# Designing a minibinder against a blue copper domain protein

The target was a blue (type 1) copper domain-containing protein from Methylocystis. Its binding site consisted almost entirely of loops, and the binder was a helical miniprotein of 91 residues.

Target sequence: MKSLLLSRRLSLTIGLAALAASPSALAEPAPTQINIEHYAFGPPELTVKAGEKVSFVNNDQIPHSVVVQAPNGETFRSKEQLDEGEAFNVVFSTAGEAAYFCDLHPGMRGKITVTK

Starting binder: SLLARAIYARANPSSEEVDELIVETGQQVAQEREEKREERRREGKGGEDEEEDEKFYKMLFKLAYKATKLARKGKYIEALIILIAVILALQ

Folding the sequences together gives this model.
Amino acid sequence: MKSLLLSRRLSLTIGLAALAASPSALAEPAPTQINIEHYAFGPPELTVKAGEKVSFVNNDQIPHSVVVQAPNGETFRSKEQLDEGEAFNVVFSTAGEAAYFCDLHPGMRGKITVTK
Amino acid sequence: SLLARAIYARANPSSEEVDELIVETGQQVAQEREEKREERRREGKGGEDEEEDEKFYKMLFKLAYKATKLARKGKYIEALIILIAVILALQ
Repeated sequence: MKSLLLSRRLSLTIGLAALAASPSALAEPAPTQINIEHYAFGPPELTVKAGEKVSFVNNDQIPHSVVVQAPNGETFRSKEQLDEGEAFNVVFSTAGEAAYFCDLHPGMRGKITVTK
Repeated sequence: SLLARAIYARANPSSEEVDELIVETGQQVAQEREEKREERRREGKGGEDEEEDEKFYKMLFKLAYKATKLARKGKYIEALIILIAVILALQ
């Protein structure tokens, strides 16, 4: 019962979002922002060029954190509790894969591919 | 099911399974809240019903965050007990 309702609701939401995105044939590239919302990072996988800023923004009403393992071996850490509306910014200097997760919720994770 | 996984995890809790259950439970709460908001919009309801629903989900998020804090202290059984209560409240 709930799975059918969830499926219907998700399809409707996705459809509305897709319609909103469709009109812009000249739209700018994907945003460099990663939203923390509904216990998830969105998008969970992002590609950026070295030197571009990536902004993690907490849109959940509970605290989250961000720990980033950069391709060059550096670790970037947000404050321990990013409250609602707070942001953490990272700039990558080296191409490669960066993995990240929430230290409060280690099951929340994502990936950034850094290109030259 | 999420409930079955949480009950089963109590028998031999691991940090990895508890951490995954915390995230998935929080995601379920958020999904149910969004579904309830959309249902109200379709039916043209708001006001009093919205306030009651939002208070309920705020409570569930607070409980889920308490489970997070317990898990960070290594108190996995206590965290699972809270998660089971949250999951049951969504039923």

The site included the target's Glu37 to Tyr39, Gln61 to Pro63, and Asp103 to Met108. On binder helix 2, Asp19 initially lay against the target's Pro106, Val23 against its Gly107 and Met108, Gln27 against its Tyr39, and Ala30 and Glu34 against its His38. On helix 3, Phe61 met the target's Tyr39, Tyr65 its Ile62 and Pro63, Thr68 its Leu104 and His105, and Arg72 its Leu104 and Pro106.

All structures and all effects of sequence changes were predicted by computation, not measured. Each mutant was built on and compared with the baseline, meaning the best design up to that point.

## V23W, Q31I and L90D

For the mutant combining V23W, Q31I and L90D, predicted affinity declined sharply. Binder Val23 had rested against target Gly107 and Met108, whereas binder Gln31 and Leu90 had no lasting target contact. The mutant could not be placed reliably. Tryptophan may have crowded the loop, or a new charge may have disturbed helix 4, but the edits could not be separated.

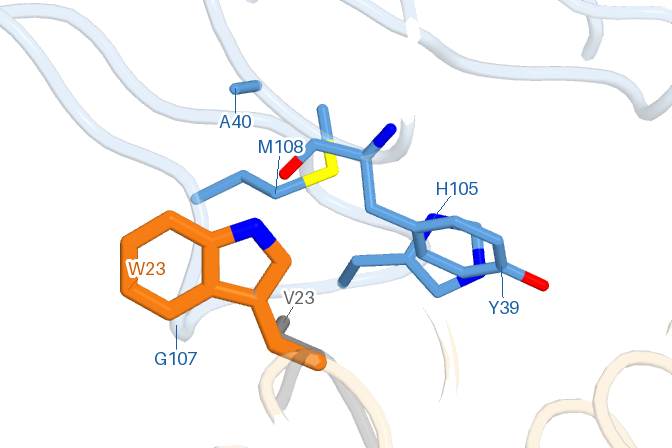
V23W on the earlier pose near target Tyr39, Gly107 and Met108, with the old side chain gray, the new one orange and target residues blue. Dashes in these pictures mark polar contacts in a single prediction; the text follows the consensus of the predictions, so the two can differ.

## I22M

As for I22M, the binder was predicted to bind far worse. Its Ile22, on helix 2, had only grazed target Tyr39 and His105, yet methionine left no dependable binding mode. Such light contacts did not explain so large a loss.

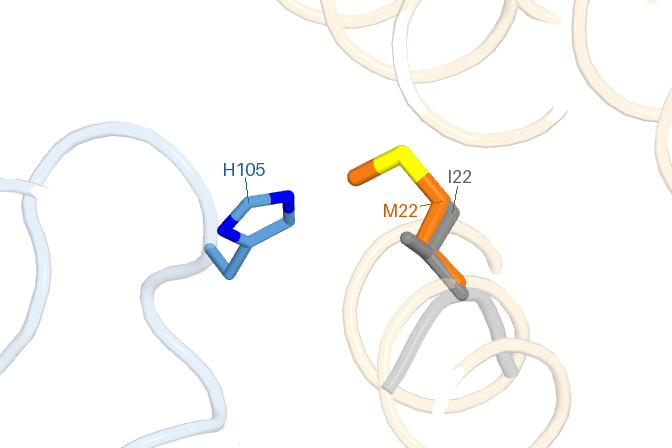
I22M beside target His105.

## V23M

As a result of V23M, much of the predicted affinity was lost. The valine's fit against target Gly107 and Met108 gave way to an uncertain complex. Methionine is also hydrophobic, but it is longer, unbranched and more flexible, which suggested that shape mattered here.

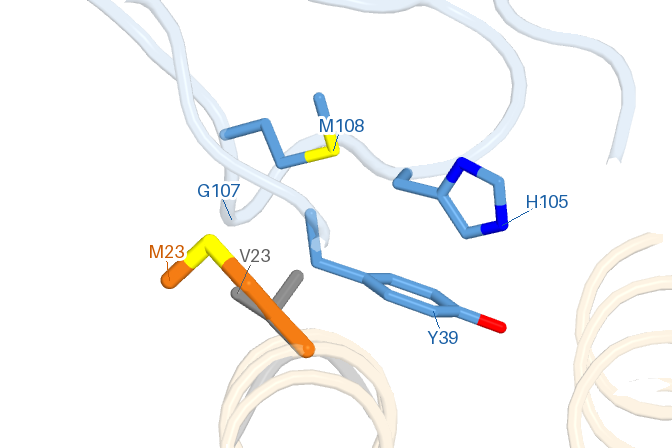
V23M on the earlier pose, with target Tyr39, His105, Gly107 and Met108.

## E35M, E39Q and R72W

Compared with the baseline, the mutant carrying E35M, E39Q and R72W was predicted to bind far more weakly. Binder Glu35 and Glu39, on helix 2, had no steady partners on the target, while Arg72 had lain along target Leu104 and Pro106. No reliable pose remained. R72W was the likeliest cause, as the only edit at a contact, but it was not tested alone.

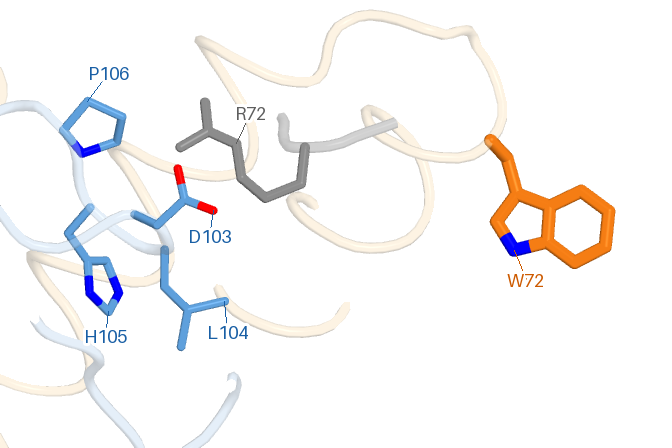
R72W on the earlier pose beside target Asp103 to Pro106.

## Y65F

For the Y65F mutant, predicted affinity improved. The ring on binder helix 3 kept its contacts with target Ile62 and Pro63 and now also reached target Gln81 and Leu104. Phenylalanine lacks tyrosine's hydroxyl, a group that is costly to bury without a hydrogen-bond partner. Removing it probably let the ring settle into this largely nonpolar patch. Y65F was carried forward as the new baseline.

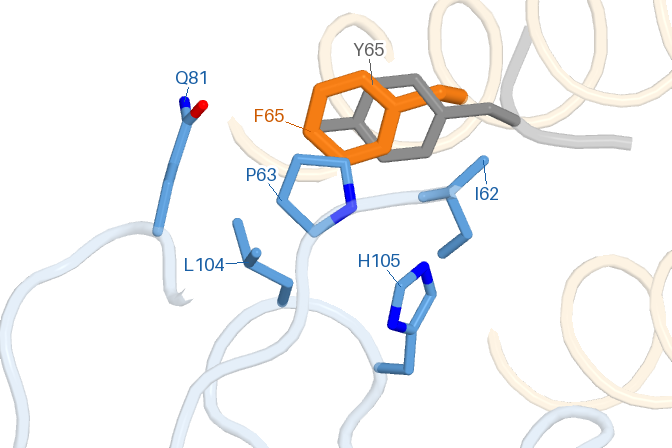
Y65F among target Ile62, Pro63, Gln81, Leu104 and His105.

## R5L

With R5L, the binder ended up binding far worse in the prediction. Position 5, on helix 1, made no sustained contact with the target as either arginine or leucine, so the interface offered no explanation.

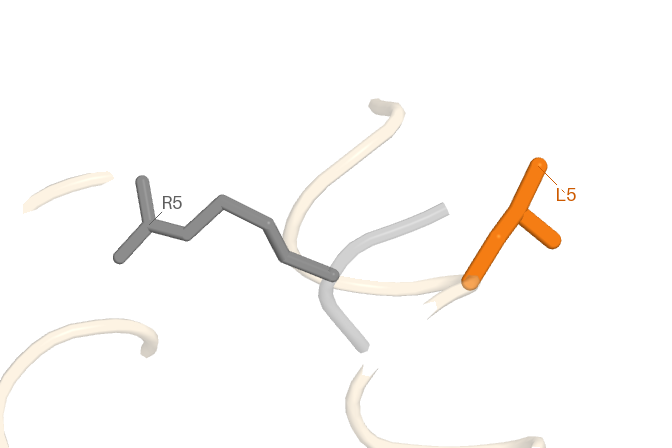
R5L with the old binder laid onto the new pose and no target residue near enough to draw.

## R72L

R72L caused a large loss of predicted affinity. The arginine on binder helix 3 had covered target Leu104 and Pro106, and with leucine the binder's placement became uncertain. Leucine might seem a natural partner for those nonpolar residues, but arginine's chain offers nonpolar surface too, along with a longer reach and a polar tip.

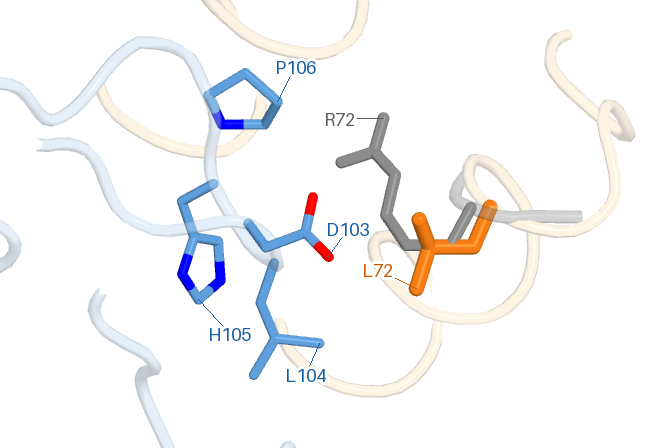
R72L on the earlier pose near target Leu104 and Pro106.

## R72N

Against the baseline, R72N gave far weaker computed binding. Binder Asn72 only brushed target Leu104 and no longer reached Pro106. Since a shorter polar residue and a shorter nonpolar one had both fared badly, arginine's length, perhaps together with its charged end, appeared important.

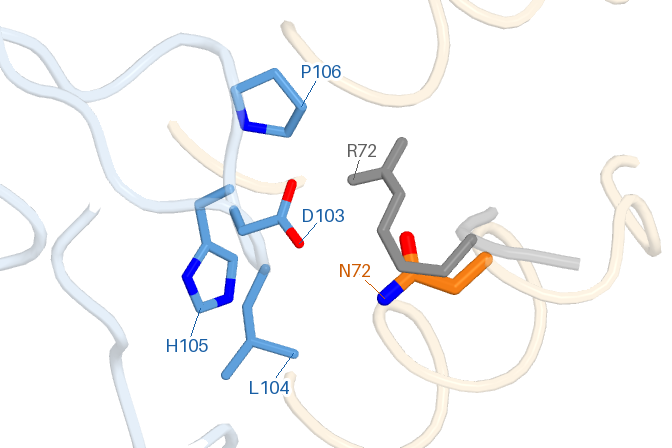
R72N beside target Asp103, Leu104, His105 and Pro106.

## G26L, Q27S and K58Q

For the mutant with G26L, Q27S and K58Q, modelled affinity fell steeply. Binder Gly26 had skimmed target Tyr39, whereas leucine engaged target Ile62 and Leu104. Binder Ser27 lost glutamine's hydrogen bond to the target Tyr39 backbone, and binder position 58 traded a faint contact with target Gln61 for a backbone hydrogen bond with Gln81.

The whole binder shifted. Its Arg33 gained a salt bridge to target Asp83, but helix 2 lost contacts with target Pro106, Met108 and His38. The new interactions apparently did not repay the loss of the old ones.

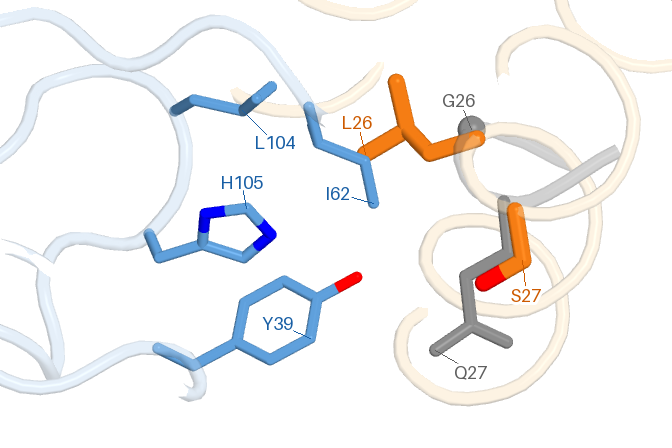
G26L and Q27S near target Tyr39, Ile62 and Leu104, with the old binder laid onto the new pose.

## A30I, F61L and R72F

As for A30I, F61L and R72F together, the binder was expected to bind much worse. Its Ala30 had met the target's His38, its Phe61 the target's Tyr39, Gln61 and Ile62, and its Arg72 the target's Leu104 and Pro106. No convincing complex emerged. Losing the arginine could have been enough, leaving the other edits' effects unknown.

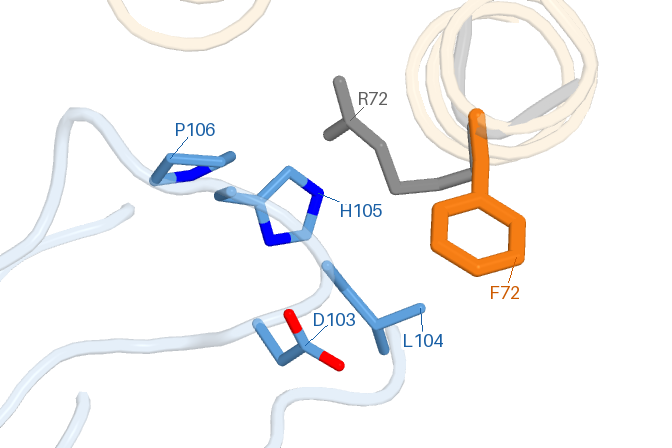
R72F on the earlier pose beside target Asp103 to Pro106.

## I22W, G26L and Q27Y

As a result of I22W, G26L and Q27Y, predicted affinity dropped greatly. Each larger side chain on helix 2 found a partner: Trp22 met target His105, Leu26 met target Ile62, and Tyr27 hydrogen-bonded to target Asp60 instead of the Tyr39 backbone. However, the binder moved, again giving up contacts with target Pro106, Met108 and His38.

Both shifted mutants contained G26L, hinting that glycine allowed the helix a close approach, although that edit was never isolated.

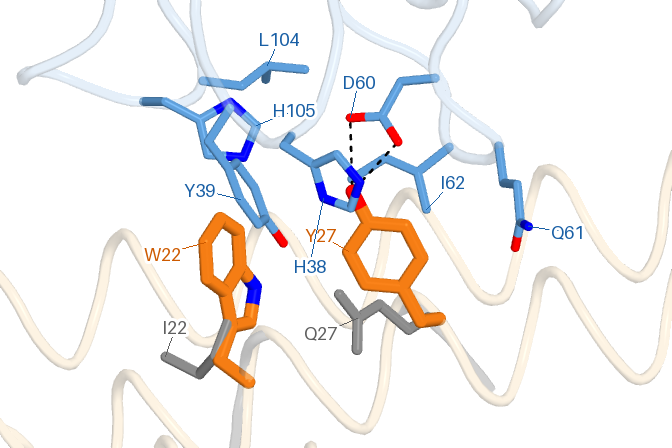
Q27Y and I22W near target Tyr39, Asp60, Ile62 and His105, with the old binder laid onto the new pose.

## E20A, R33Y and V86I

Relative to the baseline, the mutant with E20A, R33Y and V86I was predicted to bind more tightly. On binder helix 2, Tyr33 lay against target Gln61, which arginine had hardly reached. Binder positions 20 and 86 had no steady target contact before or after. A flat ring can rest well against a glutamine side chain, making R33Y a plausible contributor, but the gain belonged to the set.

Other contacts rearranged. Binder Val23 exchanged target Met108 for Tyr39, which binder Phe61 released, and the hydrogen bond from binder Gln27 moved to the target His38 backbone. Binder Glu34 also came near the like charge of target Glu37. All three edits joined Y65F in the baseline.

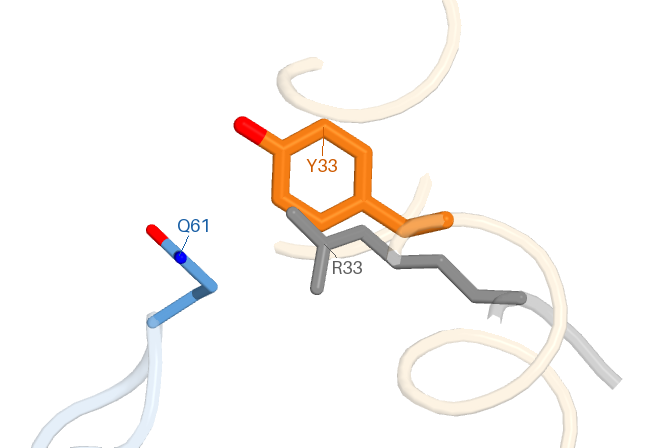
R33Y next to target Gln61.

## D19G, F61Y and R72Y

For the D19G, F61Y and R72Y mutant, computed affinity declined severely. Binder Asp19 and Arg72 had both touched target Pro106, and binder Phe61 had covered target Gln61 and Ile62. The mutant had no well-defined pose. Besides removing the arginine, the edits introduced a helix-weakening glycine and put a hydroxyl near a nonpolar residue, and any of these might have contributed.

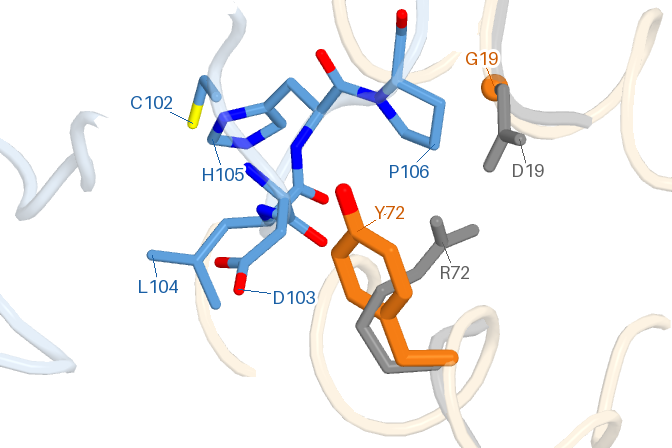
R72Y and D19G on the earlier pose, with target Cys102 to Pro106.

## A30E, Y33W and F61W

With A30E, Y33W and F61W, predicted binding ended up far worse. Binder Ala30 had lightly touched target His38, while binder Tyr33 and Phe61 both leaned on target Gln61. The new complex was too uncertain to interpret. Two tryptophans and a glutamate may have overfilled this region, though none could be blamed individually.

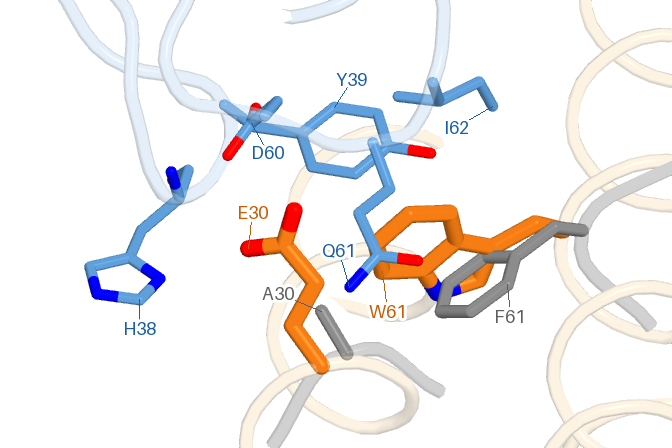
F61W and A30E near target His38, Tyr39, Gln61 and Ile62.

## V23I

As a result of V23I, predicted affinity was gained. Binder Val23 by then contacted target Tyr39, and isoleucine kept that contact while adding target His105 and Gly107. Isoleucine retains valine's branch next to the backbone and adds a single carbon. It probably filled spare room while preserving a shape that methionine, tried on an earlier baseline, lacked. V23I was carried forward.

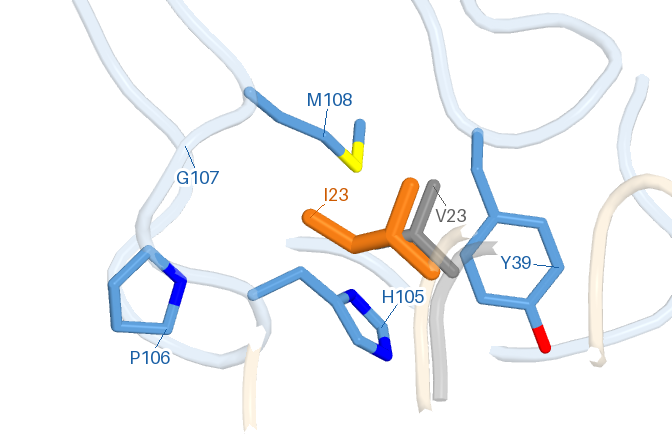
V23I among target Tyr39, His105 and Gly107.

## Q27Y

Set against the new baseline, Q27Y was predicted to bind more weakly. Binder Gln27 had hydrogen-bonded to the target His38 backbone and rested on Tyr39, whereas tyrosine simply lay against His38. Elsewhere, binder Arg72 lost a hydrogen bond it had been making to the target Leu104 backbone. A flexible amide seemed better suited than a rigid ring to reaching the loop's backbone, and glutamine stayed.

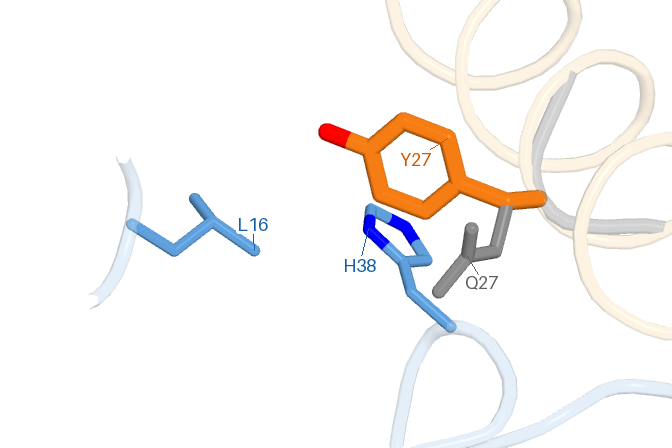
Q27Y with target Leu16 and His38, the old binder laid onto the new pose.

## Y33E, E34F and R72Y

For the mutant with Y33E, E34F and R72Y, predicted affinity fell sharply. The edits removed the binder's ring at target Gln61, a glutamate hydrogen-bonded to target His38, and the arginine bonded to the target Leu104 backbone. No trustworthy pose resulted. If E34F relieved any repulsion from target Glu37, the benefit was hidden in this combination.

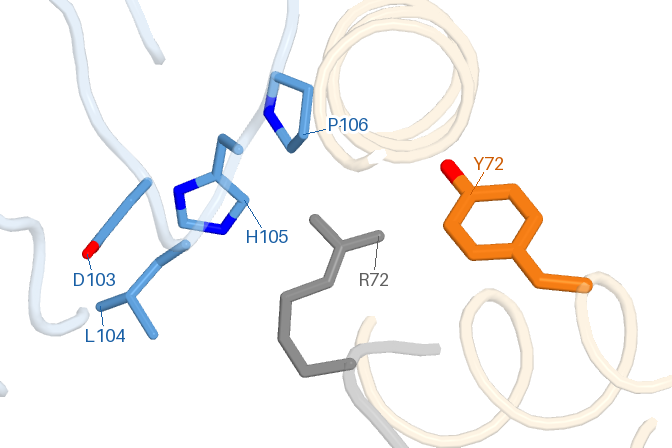
R72Y on the earlier pose near target Leu104 and Pro106.

## The final design

The best design carried E20A, V23I, R33Y, Y65F and V86I. It was predicted to bind far better than the starting binder, and its interface was modelled with confidence.

Final binder: SLLARAIYARANPSSEEVDALIIETGQQVAQEYEEKREERRREGKGGEDEEEDEKFYKMLFKLAFKATKLARKGKYIEALIILIAIILALQ

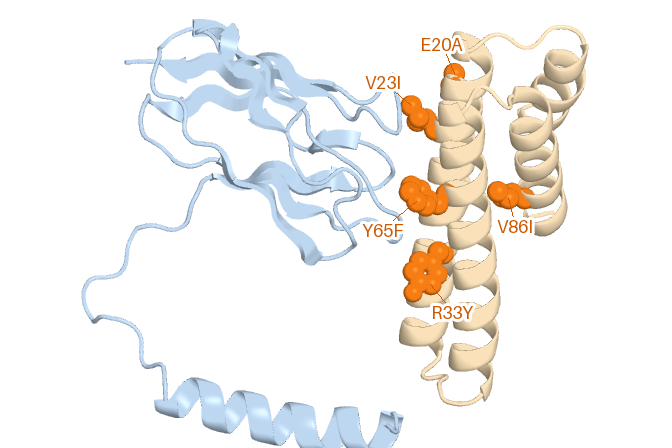
The final complex, with the target pale blue, the binder pale orange and side chains that differ from the start as orange spheres.

## What this target wanted from a binder

The predictions favored an interface carried by helices 2 and 3, with closely fitted nonpolar side chains. Binder position 23 did best with a compact, branched isoleucine against target Tyr39, His105 and Gly107. Position 65 preferred phenylalanine to tyrosine against target Ile62, Pro63, Gln81 and Leu104. Binder Tyr33 and Phe61 supplied rings around target Gln61, although neither was tested alone.

The favored polar residues combined packing with hydrogen bonds to loop backbone: binder Gln27 at target His38 and Tyr39, and binder Arg72 at target Leu104 and Pro106. Supporting contacts came from binder Asp19 at target Pro106, a small Ala30 and a hydrogen-bonding Glu34 at target His38, and the never-edited Thr68, hydrogen-bonded to target His105.

Above all, the predictions argued against replacing binder Arg72, since every mutant lacking it fared far worse. They also disfavored methionine at binder positions 22 and 23, tyrosine at 27 and, for reasons the contacts did not reveal, leucine at 5. Added bulk at 26 and 30 looked risky, though only combined edits tested it. At this site, modest refinements of fit were favored over large side chains that gained new contacts at the expense of established ones.